# Reading a Binder Interface, One Mutation at a Time

The target is a response regulator transcription factor from Steroidobacteraceae; the sequence shown may be one domain of it.

Target sequence: MSKSILIVDDELDLADVVGAALEDEGHRVTVAANGSEGLQRFQEQRPDLIICDLMMPFMDGATMCRQIRSDPAGADVPIMAMSVMDENALKVECVVYDAYLRKPFRRAVLLEAVSALLNRTCPRLGR

Starting binder, a minibinder of 88 residues: SEEERLERRERVLEALERMVNRALEAIDRGERVDVREILMLEDVPNFDLDEELFDRIEVGDNEENARRLREIRREIRRQLREVRRRRQ

In silico complex, binder last:
């Protein structure tokens, strides 16, 4: 039920808003202000979900996501991208993610997307 | 618990107010402001916006956006007073 969620976002007030919504659902939230801090948090404690806001310097966030996905410890950690950019524009930049939320989004949409990613069956256990 | 939820609600409303104040200050300086990032604040009733209007607010007339932001700020402050009253 309670899951650990890492939010990577340099807009700290927005991270507070998103984090509070997730805490109301019983999750534990950690915030990193940039991709380097995000990698540090990931390495200290593997989260159950990563939410990465692409409003940060784009290459920093995209680089973090690629590094986490290439790490065996992070290969199965779902990554949710948040952006004002159209998803097609993100594909041109080769951003790695499992889910995408276009800003602005409502609380209910955020919570549904998070729940969907957290409730994925573990393929390694369910084989 | 309800007290923990009220504490989080107060924190959210304070963050929302800071975001709105920064946007209004930028408009005062003559900068164009993309209000979409502020409108992710759905925990404040979007009393002047429906779903269709919400999707159309991207970059607009600074004077109109300032009026909308001041209305949102008034509602944030009203809800802050209510949350603080309930926590007493």
């Amino acid at each position: 039920m309670s899951k650990s969620i890492l939010i990577v976002d340099d807009e700290l007030d927005l991270a507070d808003v998103v984090g509070a919504a997730l805490e109301d659902e019983g999750h534990r939230v950690t915030v990193a202000a940039n991709g380097s801090e995000g990698l540090q948090r990931f390495q200290e404690q593997r989260p159950d979900l990563i939410i990465c806001d692409l409003m940060m310097p784009f290459m920093d966030g995209a680089t973090m996501c690629r590094q986490i996905r290439s790490d065996p410890a992070g290969a199965d950690v779902p990554i949710m991208a948040m952006s004002v950019m159209d998803e097609n524009a993100l594909k041109v930049e080769c951003v790695v993610y499992d889910a995408y939320l276009r800003k602005p989004f409502r609380r209910a949409v955020l919570l549904e997307a998070v729940s969907a990613l957290l409730n994925r069956t573990c393929p390694r256990l369910g084989r | 618990s309800e007290e923990e939820r009220l504490e989080r609600r107060e924190r959210v409303l304070e963050a929302l107010e800071r975001m709105v104040n920064r946007a209004l200050e930028a408009i005062d300086r003559g900068e164009r402001v993309d209000v979409r990032e502020i409108l992710m604040l759905e925990d404040v009733p979007n009393f002047d916006l429906d779903e269709e209007l919400f999707d159309r607010i991207e970059v607009g007339d600074n004077e109109e956006n300032a009026r909308r932001l001041r209305e949102i700020r008034r509602e944030i402050r009203r809800q802050l007073r209510e949350v603080r009253r309930r926590r007493q």

Every structure, contact and outcome below is computed from a modelled interface, and none has been measured.

## Trial 1: alanine in place of Arg11

Would you expect alanine in place of Arg11, in the binder's first helix, to help this binder engage the target? No, predicted engagement seems unaffected, so the starting design remains the parent.

In the parent, Arg11 forms a salt bridge with the target's Glu23. Alanine has no charge and makes no steady contact. Nearby, the binder's Glu42 also loses its contacts with Arg107 and Ala108, while Leu41 gains some with Phe105 and Arg106. Perhaps these shifts offset one another, or perhaps the Arg11 salt bridge counts for little in this design.

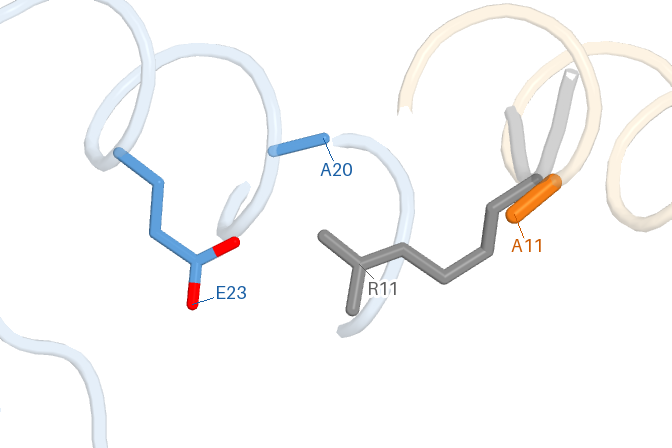
Close-up of alanine in place of Arg11, with the old side chain gray, the new one orange and the target's Ala20 and Glu23 blue. The close-ups each come from a single predicted structure, whose polar contacts are dashed; the text goes by what most predictions agree on, which may be fewer bonds.

## Trial 2: alanine in place of Leu41 and arginine in place of Asp43

Would the variant with alanine in place of Leu41 and arginine in place of Asp43, both in the loop after helix 2, outcompete the parent for the target? Plausibly not; the two are predicted to be evenly matched, and the parent stays.

Leu41 has no steady contact in this parent, so trimming it gives up little; the alanine touches the target's Val17. Asp43 has a salt bridge with Arg107. Its arginine replacement sits near Arg106 instead, like charge beside like charge, though it also packs there and forms a backbone hydrogen bond with Arg107. The gains and losses may roughly cancel.

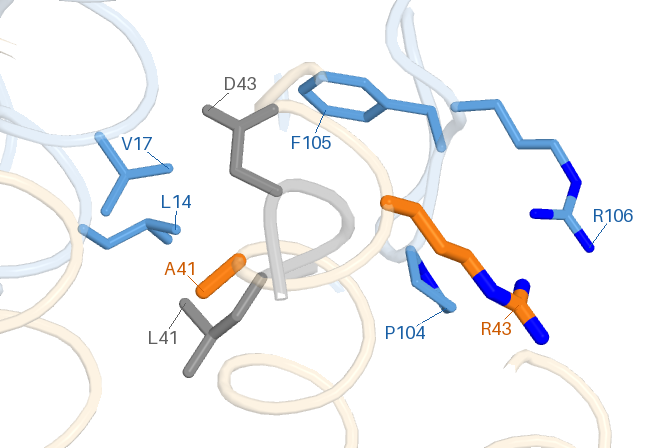
Close-up of alanine in place of Leu41 and arginine in place of Asp43, with the old binder laid onto the new pose and the target's Leu14, Val17, Pro104, Phe105 and Arg106 drawn.

## Trial 3: glutamate in place of Leu53 and glutamate in place of Arg70

Does the variant with glutamate in place of Leu53, in helix 3, and glutamate in place of Arg70, in helix 4, retain, exceed or fall short of the parent's binding? It is predicted to exceed it. Both mutations are carried forward in the new parent.

Neither position has a steady contact with the target, before or after. What changes is elsewhere: Leu41 now packs on the target's Val18 and Phe105, while Arg22 loses a salt bridge with Glu11. The contacts don't explain how two distant mutations would bring this about, and the trial can't say which one matters.

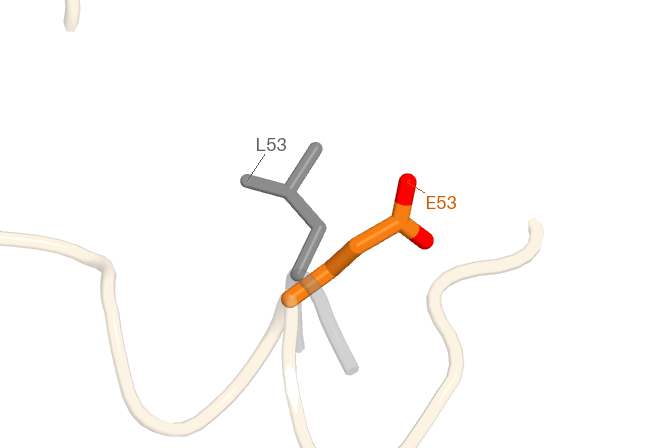
Close-up of glutamate in place of Leu53, with the old binder laid onto the new pose and no target residue close enough to be drawn.

## Trial 4: tyrosine in place of Leu41 and glutamine in place of Glu42

Is the variant with tyrosine in place of Leu41 and glutamine in place of Glu42, neighbors in the loop after helix 2, expected to keep, gain or lose binding to the target? It is likely to lose binding, by prediction, and the parent stays.

In this parent, Leu41 packs against the target's Val17, Val18, Phe105 and Arg107. Tyrosine keeps only Val17. Glu42 has just a marginal contact with Arg107, and glutamine has none. A likely reason is size: the bulky ring seems not to settle where leucine does. The glutamine's share remains unknown.

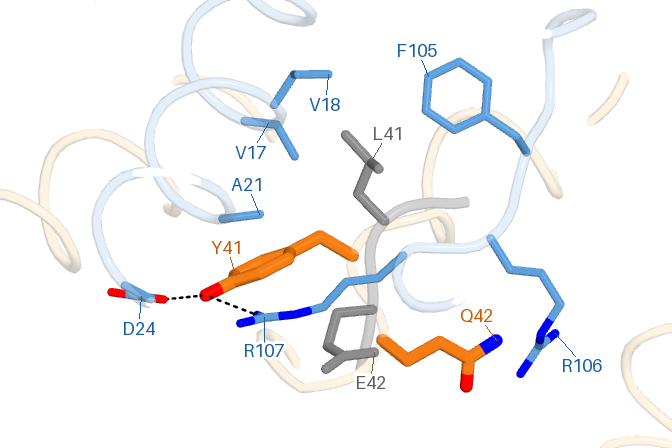
Close-up of tyrosine in place of Leu41 and glutamine in place of Glu42, with the target's Val17, Val18, Ala21, Asp24, Phe105, Arg106 and Arg107 drawn.

## Trial 5: glutamate in place of Asp34

Would you expect glutamate in place of Asp34, in the loop before helix 2, to help this binder engage the target? No, it is predicted to hinder engagement, and the parent stays.

The charge is the same and the side chain only slightly longer. Asp34 grazes the target's Pro104, and glutamate loses even that. So faint a contact hardly accounts for the result, which the modelled interface leaves unexplained.

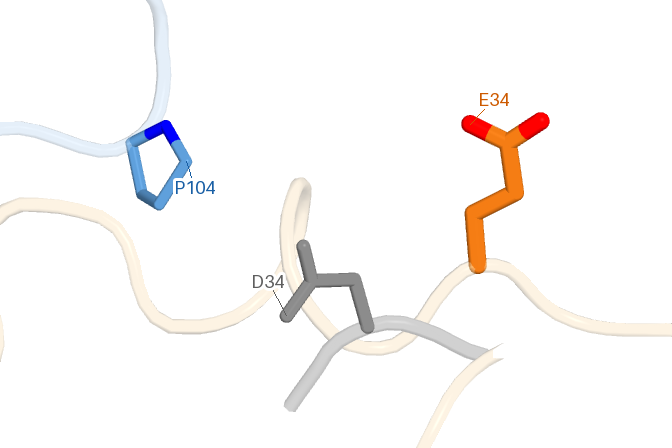
Close-up of glutamate in place of Asp34, with the target's Pro104 drawn.

## Trial 6: leucine in place of Arg8 and leucine in place of Glu51

Would the variant with leucine in place of Arg8, in helix 1, and leucine in place of Glu51, in helix 3, outcompete the parent? No, plausibly it would lose, according to the prediction. The parent stays.

Arg8 forms a salt bridge with the target's Asp24 and lies against Ala20 and Glu23. Leucine still touches Ala20 and Asp24 but cannot pair with the acid. At position 51, leucine gains contact with Pro104, where glutamate had only a faint touch on Arg106. The lost charge at position 8 may outweigh that gain, though the two mutations are not separated.

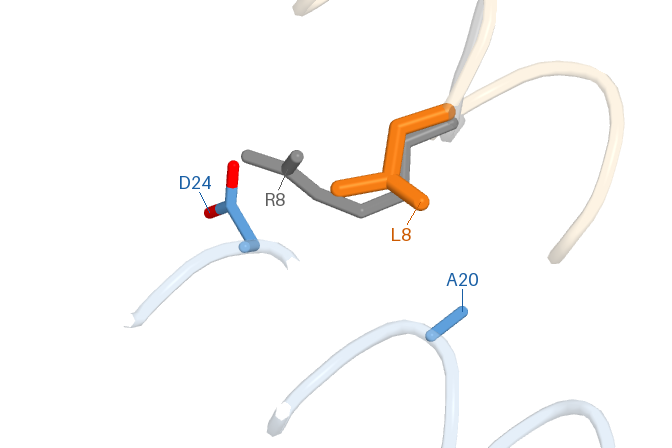
Close-up of leucine in place of Arg8, with the old binder laid onto the new pose and the target's Ala20 and Asp24 drawn.

## Trial 7: glutamine in place of Arg11 and methionine in place of Leu49

Does the variant with glutamine in place of Arg11, in helix 1, and methionine in place of Leu49, in the loop before helix 3, retain, exceed or fall short of the parent's binding? It is predicted to fall short, so the parent stays.

Glutamine is polar but uncharged, and the salt bridge with the target's Glu23 disappears. Methionine's backbone gains a hydrogen bond to Arg106, yet Leu41 loses its packing on Val18 and Phe105. That lost greasy contact may be the larger cost, since removing Arg11's charge in trial 1 left the prediction level, albeit in an earlier parent.

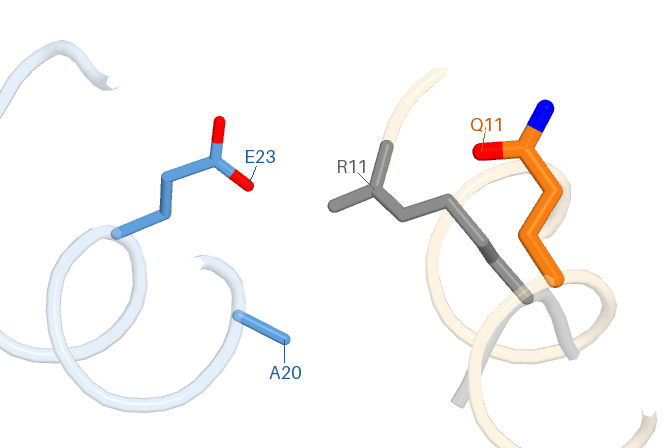
Close-up of glutamine in place of Arg11, with the target's Ala20 and Glu23 drawn.

## Trial 8: arginine in place of Ala23 and leucine in place of Val44

Is the variant with arginine in place of Ala23, in helix 1, and leucine in place of Val44, in the loop after helix 2, expected to keep, gain or lose binding? It is likely to gain binding, by prediction. Both mutations join the parent.

Ala23 touches nothing on the target; arginine forms a salt bridge with Glu11. Position 44 has no steady contact either way. The new pairing of opposite charges is the plausible reason, but leucine's contribution can't be ruled out.

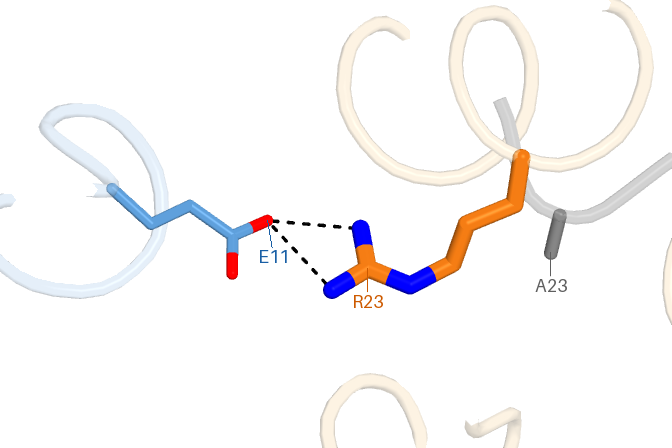
Close-up of arginine in place of Ala23, with the target's Glu11 drawn.

## Trial 9: phenylalanine in place of Met19 and lysine in place of Leu41

Would you expect phenylalanine in place of Met19, in helix 1, and lysine in place of Leu41 to help this binder engage the target? No, together they are predicted to hinder it by a large margin. The parent stays.

Leu41 now packs on the target's Val17, Val18, Phe105, Arg107 and Leu110. Lysine loses most of that and ends up near Arg106, another positive charge. Phenylalanine trades contact with Asp13 for Glu11 and keeps Leu14. The whole pose shifts, perhaps because a charged side chain suits this greasy patch poorly.

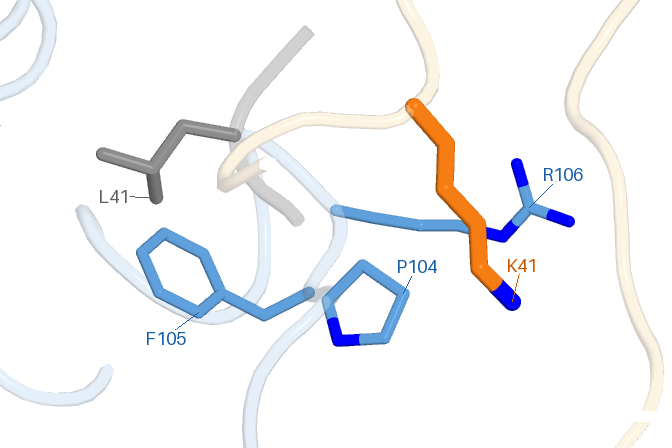
Close-up of lysine in place of Leu41, with the old binder laid onto the new pose and the target's Pro104, Phe105 and Arg106 drawn.

## Trial 10: tyrosine in place of Arg8 and methionine in place of Leu41

Would the variant with tyrosine in place of Arg8 and methionine in place of Leu41 outcompete the parent? No, plausibly it would lose, and the predicted gap is large. The parent stays.

Methionine, also greasy, packs on the same five target residues as leucine, though the backbone hydrogen bond to Arg107 is gone. Tyrosine still touches Ala20 and Asp24 but loses the salt bridge with Asp24. The missing positive charge at position 8 is a reasonable suspect, as in trial 6, but again it has a companion.

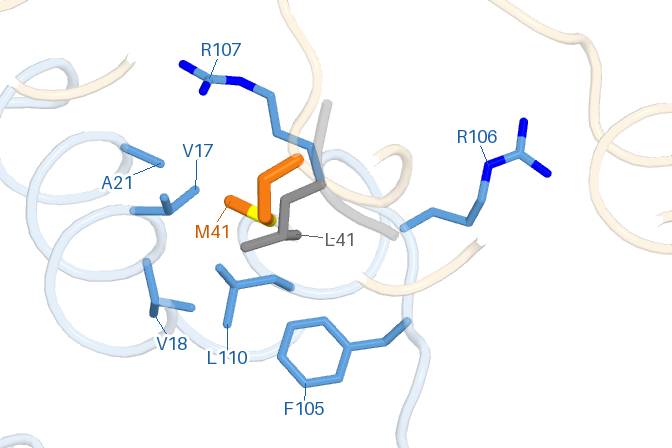
Close-up of methionine in place of Leu41, with the target's Val17, Val18, Ala21, Phe105, Arg106, Arg107 and Leu110 drawn.

## Trial 11: alanine in place of Arg23 and leucine in place of Met40

Does the variant with alanine in place of Arg23 and leucine in place of Met40, in helix 2, retain, exceed or fall short of the parent's binding? It is predicted to fall short, and the parent stays.

Alanine gives up the salt bridge with the target's Glu11. Leucine keeps Met40's packing on Leu14 and Phe105 but drops Pro104. The lost charge pairing may explain the decline, with the reduced packing possibly adding to it.

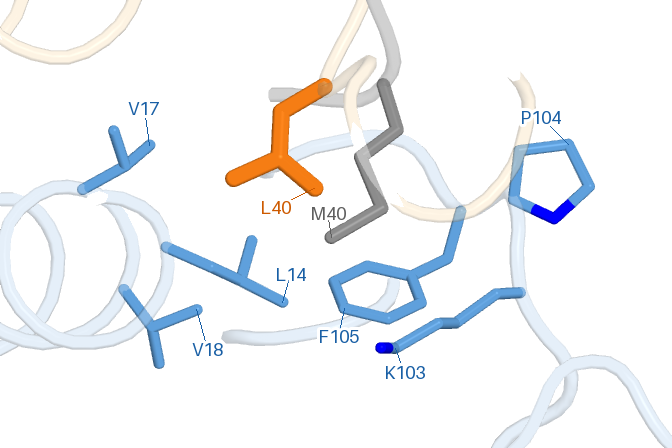
Close-up of leucine in place of Met40, with the target's Leu14, Val17, Val18, Lys103, Pro104 and Phe105 drawn.

## Trial 12: alanine in place of Arg23 and leucine in place of Glu53

Is the variant with alanine in place of Arg23 and leucine in place of Glu53, each restoring the starting residue, expected to keep, gain or lose binding? It is likely to lose binding, by prediction, and the parent stays.

The salt bridge with Glu11 goes again. Position 53 touches nothing on the target in either form, yet Leu41 loses its packing on Val17, Val18 and Arg107. Losing Arg23's charge is one plausible cause; the contacts don't show what position 53 contributes.

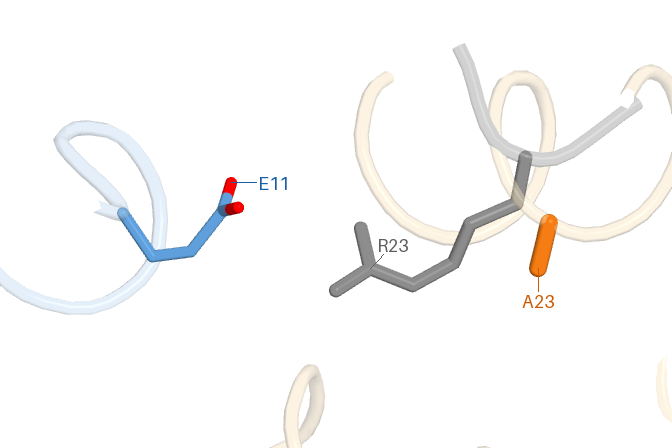
Close-up of alanine in place of Arg23, with the target's Glu11 drawn.

## Trial 13: alanine in place of Arg23 and arginine in place of Leu41

Would you expect alanine in place of Arg23 and arginine in place of Leu41 to help this binder engage the target? No, the pair is predicted to hinder engagement. The parent stays.

Alanine cannot pair with the target's Glu11, and arginine at position 41 keeps only a glancing touch on Val17. Its charge probably suits the greasy patch poorly, as lysine's may in trial 9, but two losses arrive at once here.

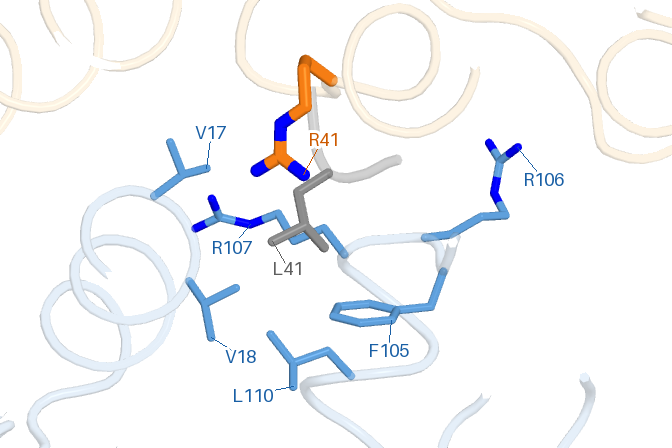
Close-up of arginine in place of Leu41, with the target's Val17, Val18, Phe105, Arg106, Arg107 and Leu110 drawn.

## Trial 14: tyrosine in place of Ala15 and glutamine in place of Leu49

Would the variant with tyrosine in place of Ala15, in helix 1, and glutamine in place of Leu49 outcompete the parent? No, plausibly it would lose, and by a large predicted margin. The parent stays.

Ala15 lies snugly against the target's Asp13. Tyrosine touches Asp13 and Val17, but the pose shifts: Arg8 swaps Asp24 for Asp16, and Arg11 loses Glu23. Glutamine also loses the backbone hydrogen bond to Arg106. Tyrosine's bulk may push the helix out of place.

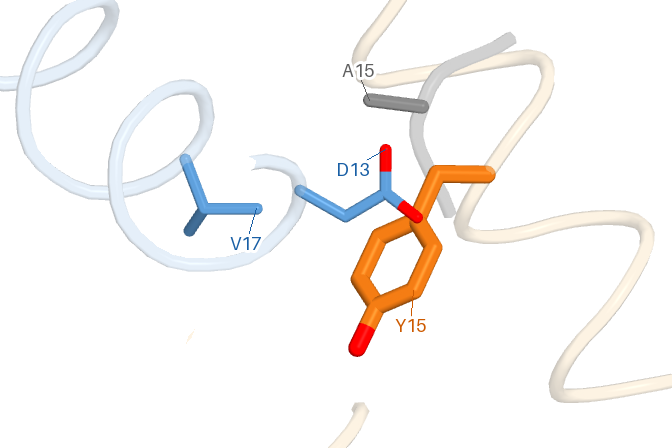
Close-up of tyrosine in place of Ala15, with the target's Asp13 and Val17 drawn.

## Trial 15: proline in place of Arg22 and aspartate in place of Glu37

Does the variant with proline in place of Arg22, in helix 1, and aspartate in place of Glu37, in helix 2, retain, exceed or fall short of the parent's binding? It is predicted to fall short, and the parent stays.

Arg22 forms salt bridges with the target's Glu11 and Asp13; uncharged proline forms none, and Arg23 loses Glu11 too. Aspartate, like glutamate, remains close to Glu11's matching negative charge. The loss of positive charge facing these acids is the likely reason.

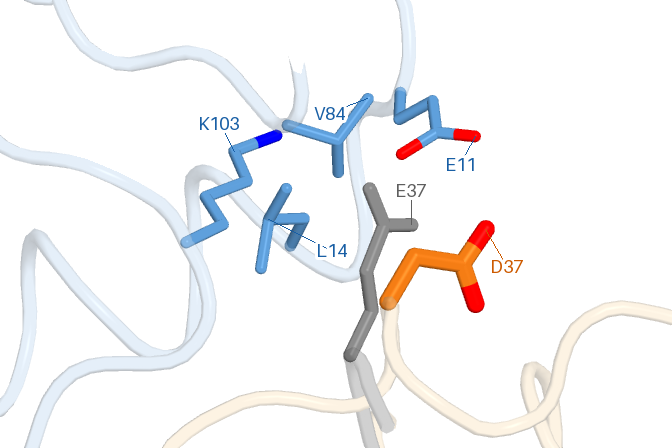
Close-up of aspartate in place of Glu37, with the target's Glu11, Leu14, Val84 and Lys103 drawn.

## Trial 16: aspartate in place of Glu51

Is the variant with aspartate in place of Glu51, in helix 3, expected to keep, gain or lose binding? It is likely to gain binding, by prediction, and aspartate is carried forward.

Glu51 has no steady contact in the parent, whereas aspartate forms a salt bridge with the target's Arg106. The charge is unchanged, so the shorter side chain presumably suits this spot better. With a single mutation, the predicted gain belongs to it alone.

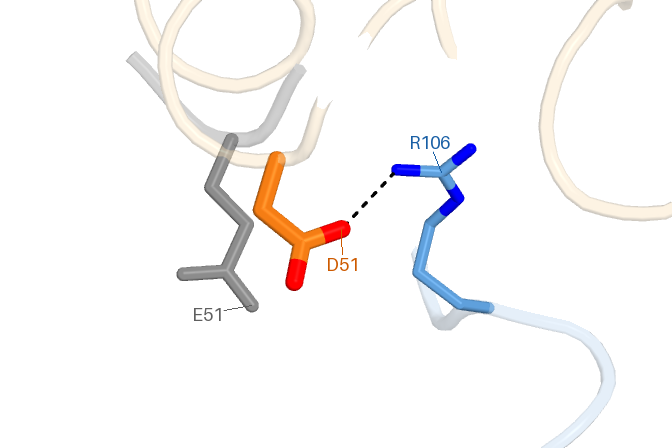
Close-up of aspartate in place of Glu51, with the old binder laid onto the new pose and the target's Arg106 drawn.

## Trial 17: isoleucine in place of Leu16 and alanine in place of Leu41

Would you expect isoleucine in place of Leu16, in helix 1, and alanine in place of Leu41 to help this binder engage the target? No, they are predicted to hinder engagement, and the parent stays.

Isoleucine keeps Leu16's contact with the target's Val17. Alanine at position 41 keeps only Val18 from leucine's five packing partners, though its backbone gains a hydrogen bond to Arg107. Alanine is probably too small to fill the space.

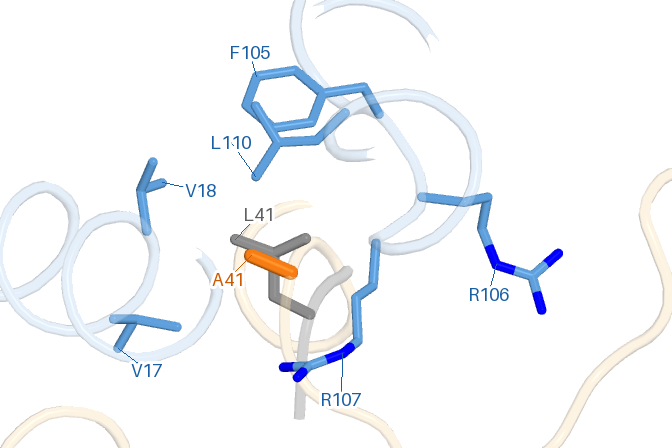
Close-up of alanine in place of Leu41, with the target's Val17, Val18, Phe105, Arg106, Arg107 and Leu110 drawn.

## Trial 18: alanine in place of Leu41 and asparagine in place of Asp61

Would the variant with alanine in place of Leu41 and asparagine in place of Asp61, in the loop after helix 3, outcompete the parent? No, plausibly it would lose, by prediction, and the parent stands.

Alanine again keeps only Val18 and the backbone hydrogen bond to Arg107. Position 61 has no steady contact in either form. The lost greasy surface is the likelier reason, matching trial 17, where alanine had a different companion.

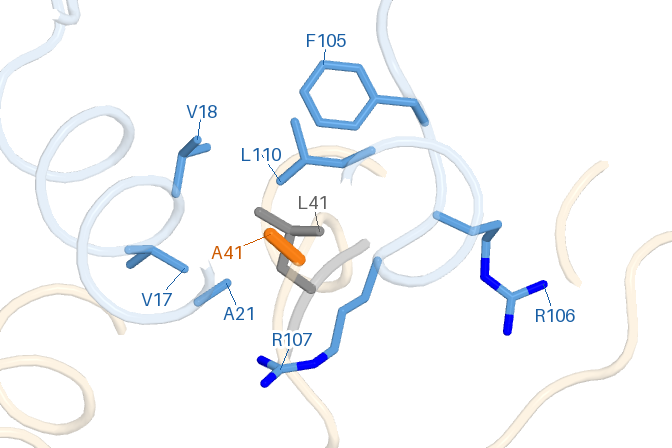
Close-up of alanine in place of Leu41, with the target's Val17, Val18, Ala21, Phe105, Arg106, Arg107 and Leu110 drawn.

## The best design and what this target wants

The overall best is the parent from trial 16, predicted to be far better than the start. It carries glutamate at 53 and 70, arginine at 23, leucine at 44 and aspartate at 51.

Final binder: SEEERLERRERVLEALERMVNRRLEAIDRGERVDVREILMLEDLPNFDLDDEEFDRIEVGDNEENARRLEEIRREIRRQLREVRRRRQ

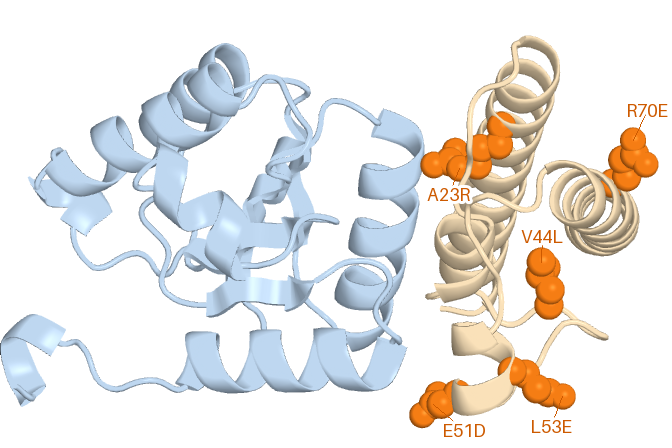
The whole final complex, with the target pale blue, the binder pale orange and the side chains that differ from the start shown as orange spheres.

The predictions favor a first helix lined with positive charge, facing the target's acids. Arg8 pairs with Asp24, Arg18 with Asp13, Arg22 with Glu11 and Asp13, and Arg23 with Glu11. Variants that remove the charge at 8, 22 or 23 all fall short, though always with a second mutation present; Arg18 is never tested. Arg11 pairs with Glu23 but looks less critical: alanine there came out level in the starting design.

They also favor leucine at position 41, against Val17, Val18, Phe105, Arg107 and Leu110. Once leucine makes these contacts, tyrosine, lysine, methionine, arginine and alanine all fall short, each with a companion. Too large, too small or charged are plausible faults; methionine's packing looks intact, so its case is less clear.

At position 51, a short acid facing Arg106 is the clearest single lesson. Ala15 probably needs to stay small beside Asp13, and Met40 offers useful greasy contact with Pro104 and Phe105.

Some preferences lack a visible cause: aspartate at 34 is favored over glutamate, and the gain from glutamate at 53 and 70 comes without direct contact. The predictions advise against stripping positive charge from helix 1, putting charge or bulk at position 41, and judging a mutation by its own contacts alone.